The target is the NodB homology domain of the poly-beta-1,6-N-acetyl-D-glucosamine N-deacetylase from Staphylococcus aureus. Its site comprises several largely hydrophobic strands and the helices and loops around them.

Target sequence: RSVWINFDDMDETIYENAYPILKKYKIPATGFIITGHVGEENFHNLDMISKKELKEMYKTGLWEFETHTHDLHNLSKNNKSKLMKASEATIIKDLNKSEKYLTKNFKKSQKTIAYPYGLMNDDKLPVIKKAGLKYGFSLEEKAVTPNSNDYYIPRILISDDAFEHLIKRWDGFHEKD

Starting minibinder, 63 residues: MSDDERLVAEIDEDGTLYVYLRSDPDQRARVRSDGPVTVTIADDPDDIRRLTPTYVGVELDPR

In silico complex, binder last:
Amino acid sequence: RSVWINFDDMDETIYENAYPILKKYKIPATGFIITGHVGEENFHNLDMISKKELKEMYKTGLWEFETHTHDLHNLSKNNKSKLMKASEATIIKDLNKSEKYLTKNFKKSQKTIAYPYGLMNDDKLPVIKKAGLKYGFSLEEKAVTPNSNDYYIPRILISDDAFEHLIKRWDGFHEKD
Amino acid sequence: MSDDERLVAEIDEDGTLYVYLRSDPDQRARVRSDGPVTVTIADDPDDIRRLTPTYVGVELDPR
Repeated sequence: RSVWINFDDMDETIYENAYPILKKYKIPATGFIITGHVGEENFHNLDMISKKELKEMYKTGLWEFETHTHDLHNLSKNNKSKLMKASEATIIKDLNKSEKYLTKNFKKSQKTIAYPYGLMNDDKLPVIKKAGLKYGFSLEEKAVTPNSNDYYIPRILISDDAFEHLIKRWDGFHEKD
Repeated sequence: MSDDERLVAEIDEDGTLYVYLRSDPDQRARVRSDGPVTVTIADDPDDIRRLTPTYVGVELDPR
């Protein structure tokens, strides 16, 4: 079974702890950046990685950077994200801002989005395609197969419970408070 | 990539992600962050390569 390691949000500890290890082993990784919050202190209790650090990581040839939206990464008390609540026009405008950030800083068109909290409405998946993305990632505890929906591709969150989800059972993701 | 350079990832009982060379499993390193770490898993590595064509094979420990 093959594994591809990713990082969402992109906080400073990824630069401090994960990056040196992945560089030592020459392991490629993808960072899903919240492009409106790069370098921000105390965003959701995380200090966000700086642009300078992202450019250092990019220069290794090991890091891909893709969108985690520009500014739609917030969760309401009813467990709906800003992305889920946003109109089509708002989503396209936000993803155009993340595209501009990625092309300006890394000379690369975005092709992949990781949905904030892994959450997206089925009826809004076509909007992601219209915004120019080829792939959208959820947080479902399953393997990718040839039959996976390109706009709702499963990923597994590594957590204190990851052993139960990966080794013992595939009963879904337990991301409740 | 030679067999000596084959990469392995392991997730232990505490949910800790390690990486190491298959040829040197005792020299494992912990991949850690305060923010979310996710993994994309496939039985066929070509299902990952269609998403990221530069993917270098990393095996999930079958334990």

All structures and binding outcomes here are computed, not measured. Each trial alters the best design so far, called the template. Residues with three-letter names belong to the target unless assigned to the binder.

The first trial is I41H+D43W. The binder's isoleucine touches Val3 and Ile156, and its aspartate forms a salt bridge with Arg1. If the binder takes on both changes, its engagement will likely be impaired. The tryptophan reaches the target's tail, but the salt bridge and the Ile156 contact disappear, which may outweigh that gain.

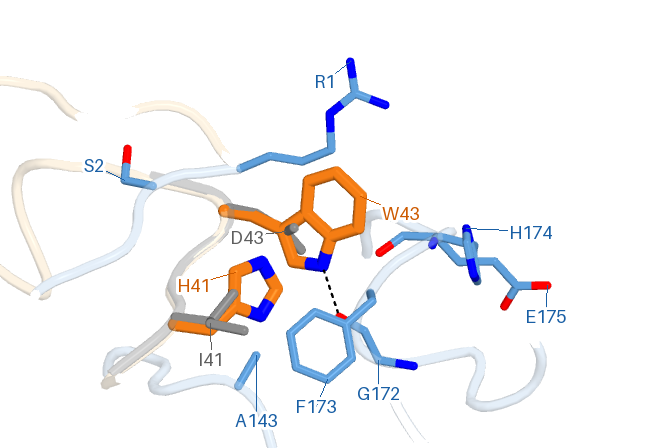
I41H+D43W near Arg1, Ala143 and Phe173, with old side chains gray, new ones orange and target residues blue. Only one of the repeated predictions is pictured each time, with dashes for its possible hydrogen bonds; the text goes by what most predictions agree on, which may be fewer bonds.

In T40V+V58I+P62R, the threonine lies against Trp4 and Val144 and hydrogen-bonds to Asn6, the valine touches Val3, and the proline has no steady partner. Applied to the template, the set is predicted to favor binding and is carried forward. Position 40 trades its Asn6 bond for contact with Arg155, 58 adds Ile27, and 62 meets Ile167. Better nonpolar packing is plausible, though no single change can be credited.

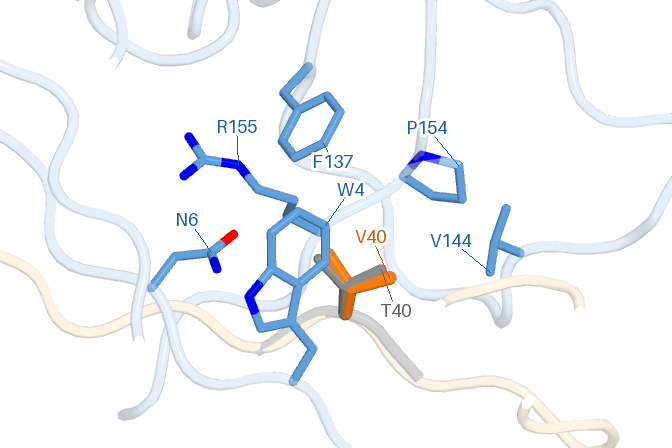
T40V among Trp4, Asn6, Val144 and Arg155.

R32I+V39Y+P53W replaces a valine seated against Val3, Ile5 and Ile158, plus two loop residues that only graze the target. In the prediction, this variant performs far worse than the template. The tyrosine adds Leu166 and the tryptophan finds Trp63, while contacts with Tyr25 and Ile27 are lost elsewhere. The added bulk may shift the binder.

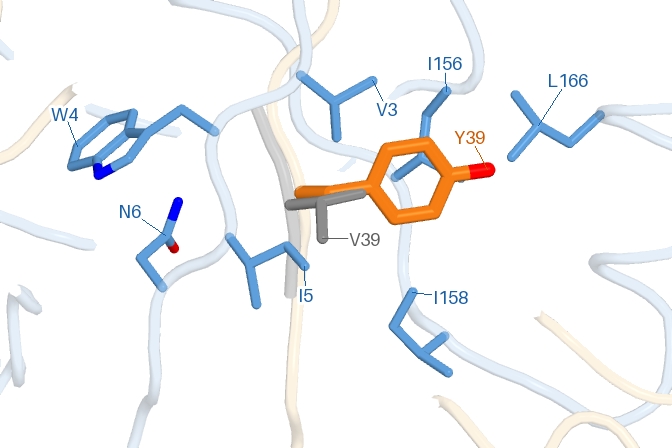
V39Y beside Val3, Ile5, Ile158 and Leu166.

V19Y+R32S+D47T alters a valine touching Tyr25 and Ile27, a peripheral arginine, and an aspartate against Thr145 and Pro146. If we introduce it, we expect much looser binding. The tyrosine meets Ile5 and Leu22 instead of Tyr25, and nearby binder residues lose Tyr25 and Ile21, suggesting a disturbed fit along that target helix.

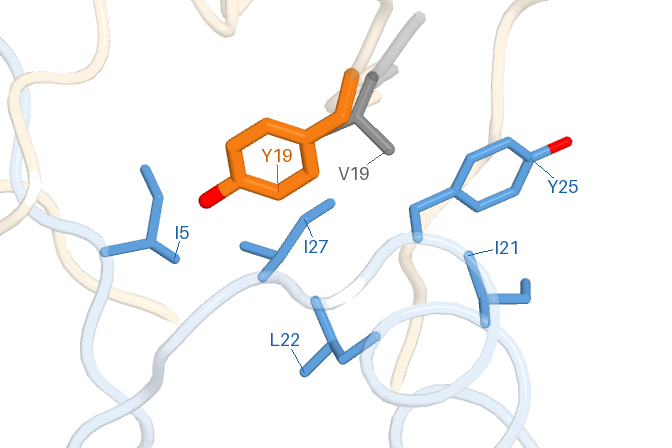
V19Y with Ile5, Leu22, Tyr25 and Ile27.

V37W+V40F+Y55N acts on valines touching Phe7 and Trp4 respectively, and on a tyrosine lying along Ser2, Val3 and Trp4. The combination hurts predicted binding badly. The binder cannot be placed reliably, so its new contacts are unknown. Crowding by the two rings and loss of the tyrosine are both possible causes.

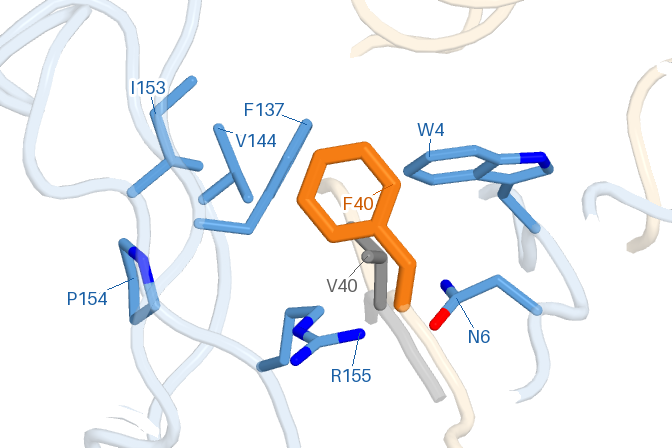
V40F amid Trp4, Phe137, Val144 and Arg155.

In E13S+S33T+P36S, the glutamate touches Phe163, the serine Thr13 and Ile14, and the proline Asp8 and Asp9. What these changes produce is weaker modelled binding. Positions 13 and 33 keep their partners, while 36 retains only its backbone bond to Asp8. These small differences do not clearly explain the decline.

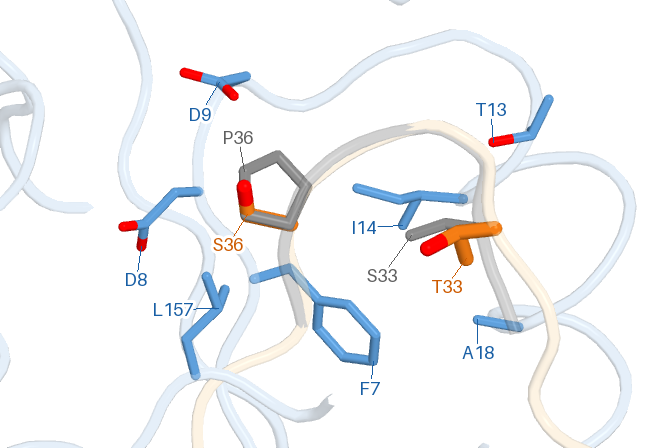
P36S+S33T near Asp8, Asp9, Thr13 and Ile14.

G35M+V37I changes a glycine whose backbone bonds to Asp11 and a valine between Phe7 and Ile158. With this pair, engagement will likely be preserved, and the template stays. The isoleucine keeps the valine's partners. The methionine reaches Asp9 and Leu46, a gain perhaps offset by lost backbone bonds to Asp8 and Asp11.

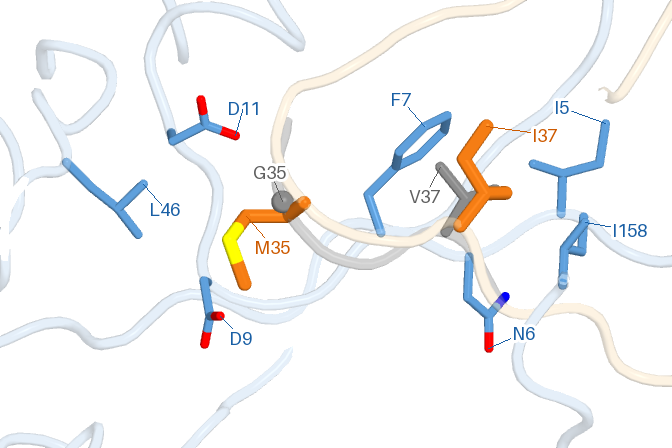
V37I+G35M with Phe7, Asp11, Leu46 and Ile158.

V40W+P45N replaces the valine against Trp4, Val144 and Arg155, and a proline that brushes Ser2. Applied to the template, it strongly disfavors computed binding. No dependable arrangement of the complex emerges. This second aromatic at position 40 suggests that space there is limited, although neither is tested alone.

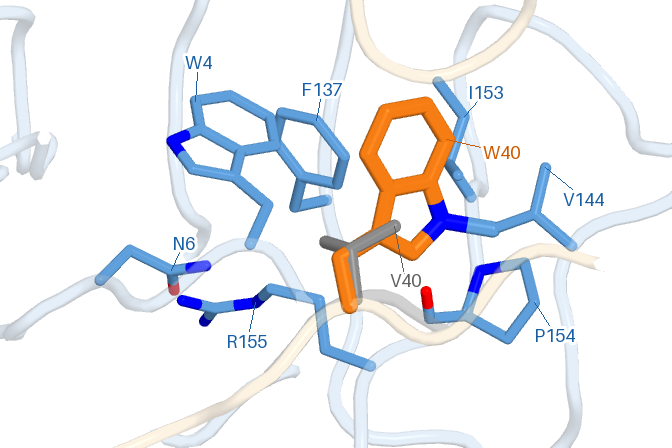
V40W among Trp4, Phe137, Val144 and Arg155.

In E13W+I41Y+L60H, the glutamate touches Phe163, the isoleucine Arg1, Ile156 and Trp170, and the leucine Arg1. The variant is predicted to perform worse than the template. All three new side chains reach the target's C-terminal stretch, yet position 41 again gives up Ile156. Contacts with the tail may be poor substitutes for central packing.

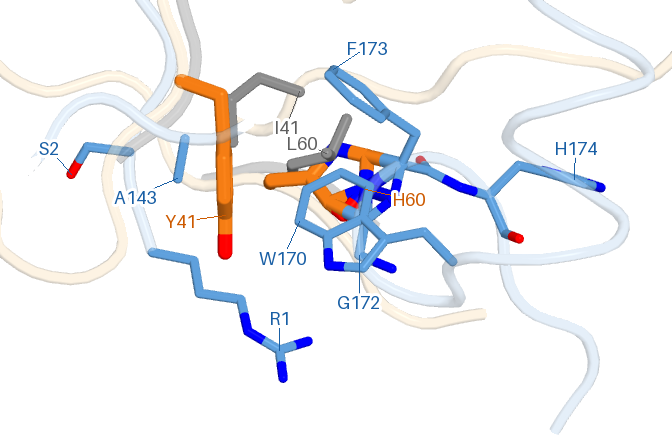
I41Y+L60H beside Arg1, Trp170, Gly172 and Phe173.

E13S+T16A+S33T revisits the glutamate on Phe163 and the serine on Thr13 and Ile14, along with a threonine lacking any stable target contact. If we introduce it, we expect slightly tighter binding, and it becomes the template. The binder's Thr33 adds Phe7, and the backbone at 32 bonds to Asn17. Since E13S and S33T also appear in a losing trial, the source of this small gain is uncertain.

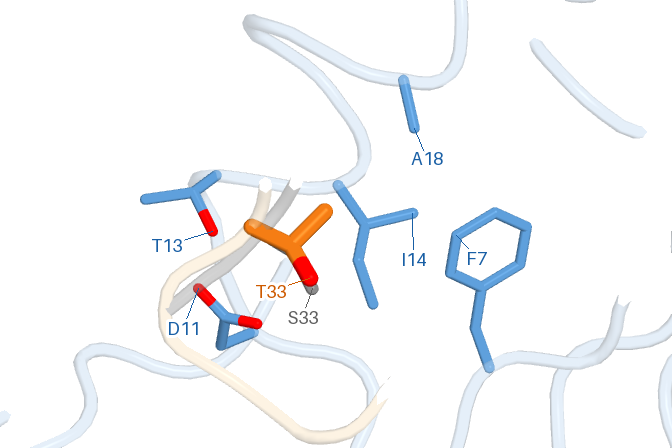
S33T next to Phe7, Thr13 and Ile14.

D34Y+T38L+V39Q alters an aspartate on Thr13 and close to Asp11, a threonine hydrogen-bonded to Arg155, and the valine among Val3, Ile5, Ile156 and Ile158. The set greatly hurts predicted binding. The binder's placement is too uncertain to read contacts from, but a polar amide at 39 would plausibly be costly in such hydrophobic surroundings.

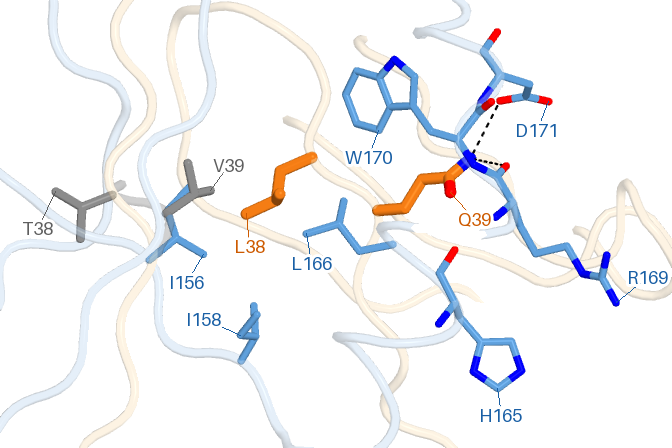
V39Q+T38L, with the old binder laid onto the new pose, near Ile156, Ile158 and Leu166.

V39S+D47Y+D61W replaces that same valine, the aspartate on Thr145 and Pro146, and an aspartate with no regular partner. What it produces is weaker computed binding. The serine hydrogen-bonds to the Ile156 backbone but leaves Val3 and Ile5, the tyrosine adds Val144, and the tryptophan skims Trp170. An underfilled hydrophobic pocket is a likely reason.

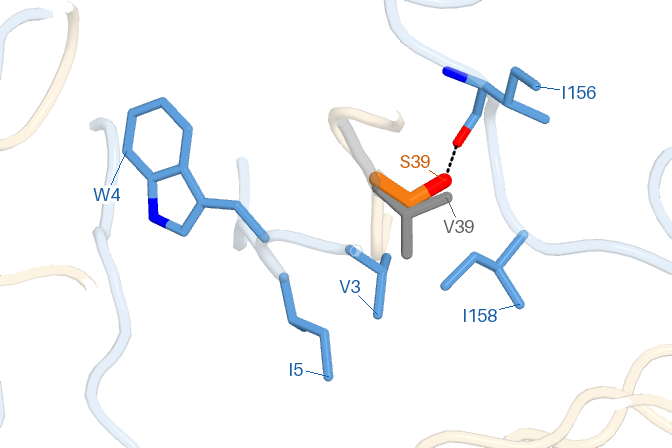
V39S amid Val3, Ile5, Ile156 and Ile158.

In P36S+V37T+T54N, the proline rests on Asp8 and Asp9, the valine on Phe7 and Ile158, and the threonine only lightly on Pro28. If the binder takes these on, engagement will likely be preserved, so the template stands. The serine bonds to Asp9 and the asparagine settles against Pro28. Position 37 keeps its partners, probably because threonine shares valine's branched shape.

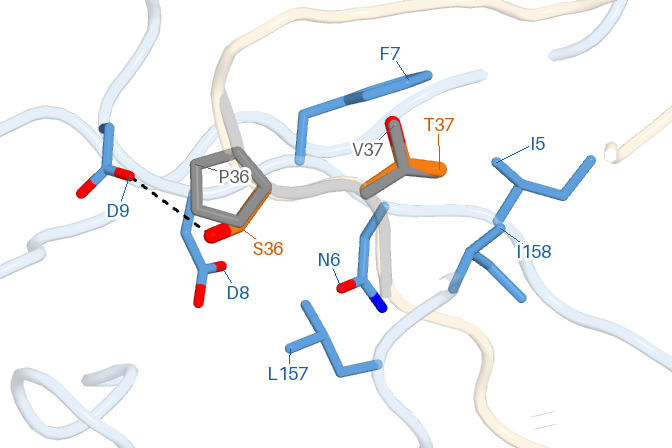
V37T+P36S with Phe7, Asp8, Asp9 and Ile158.

I48L+T52R+I58V changes an isoleucine along Ser2, Val3 and Trp4, a threonine hydrogen-bonded to Glu64, and an isoleucine on Val3 and Ile27. The set is modelled as binding-neutral and is not kept. The arginine forms a salt bridge with Glu64, the leucine loses Trp4, and the valine holds both partners. Gain and loss may cancel.

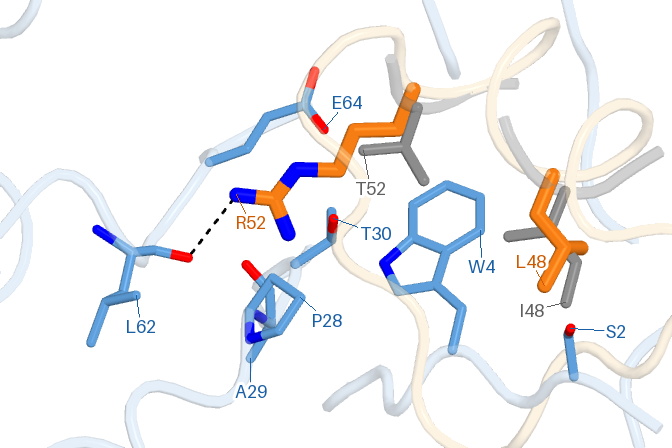
T52R+I48L near Ser2, Trp4, Pro28 and Glu64.

L7P+Y20R replaces a leucine against Tyr25 and Ile27 and a tyrosine at the fringe of Tyr25. The variant performs better than the template in the prediction and takes its place. The proline keeps only Ile27, the arginine remains marginal, and position 58 takes over the Pro28 contact from 56. The contacts offer no clear reason for the improvement.

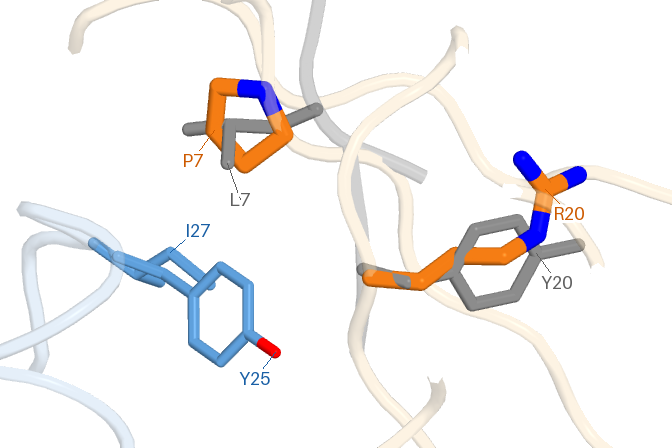
L7P+Y20R beside Tyr25 and Ile27.

R20M+T38L+L51I alters that marginal arginine, the threonine bonded to Arg155, and a leucine among Trp4, Tyr135, Phe137 and Ile153. It is neutral for predicted binding and is set aside. The methionine stays peripheral and the isoleucine fills the same patch. The new leucine loses the Arg155 hydrogen bond but adds Asp8 and keeps its backbone pairing with Asn6, suggesting that the side-chain bond is dispensable.

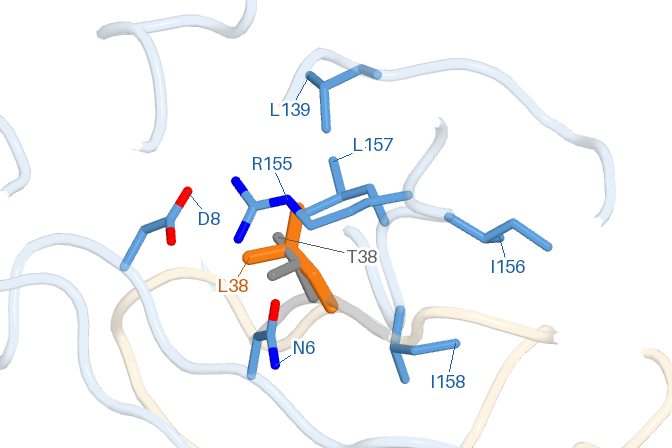
T38L with Asn6, Asp8, Arg155 and Leu157.

In V37I+D47E+T52M, the valine touches Phe7 and Ile158, the aspartate Thr145 and Pro146, and the threonine Trp4 and Glu64. The computed result is unaltered binding, leaving the template in place. Each replacement keeps those neighbors, which probably explains the tie, even though methionine gives up the hydrogen bond to Glu64.

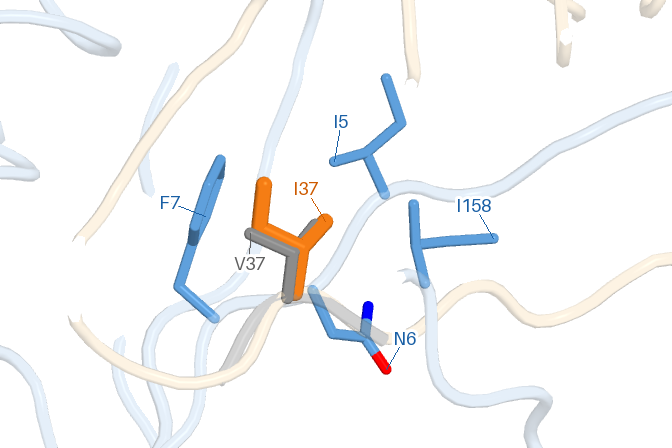
V37I near Ile5, Phe7 and Ile158.

P36G+T52M changes the proline on Asp8 and Asp9 and the same threonine on Trp4 and Glu64. Engagement will likely be preserved, and the pair is not adopted. The glycine largely withdraws from the target while the methionine adds Gln110, so the proline's contacts appear nonessential.

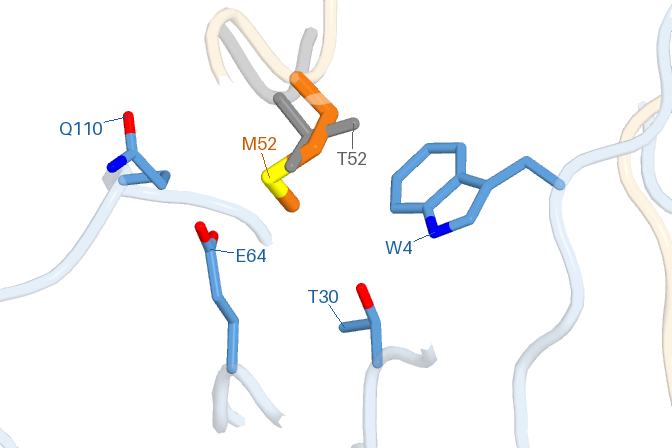
T52M beside Trp4, Glu64 and Gln110.

The best design carries L7P+E13S+T16A+Y20R+S33T+T40V+V58I+P62R. It is predicted to bind far better than the start, with a confidently modelled interface.

Final sequence: MSDDERPVAEIDSDGALYVRLRSDPDQRARVRTDGPVTVVIADDPDDIRRLTPTYVGIELDRR

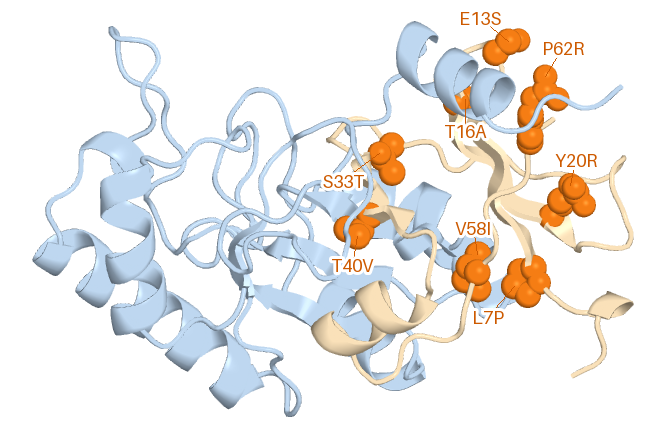
The whole final complex, with the target pale blue, the binder pale orange and side chains that differ from the start as orange spheres.

The predictions favor a binder whose strand at positions 37 to 42 pairs its backbone with Ser2, Trp4 and Asn6 on one side and Val144, Ile156 and Ile158 on the other. Compact side chains suit this strand: valine, isoleucine or threonine at 37, threonine or leucine at 38, valine at 39 and 40, and isoleucine at 41. Around it, the favored design keeps binder Val19 against Tyr25 and Ile27, an aliphatic residue at 51 in the Trp4 and Phe137 patch, and binder Tyr55 along the target's first strand. Positions 36 and 52 accept varied chemistry.

Because changes come in groups, the cautions are inferences. The predictions argue against aromatic rings at 19, 39, 40 and 41, polar side chains at 39, and contacts with the target's tail gained at the expense of central packing.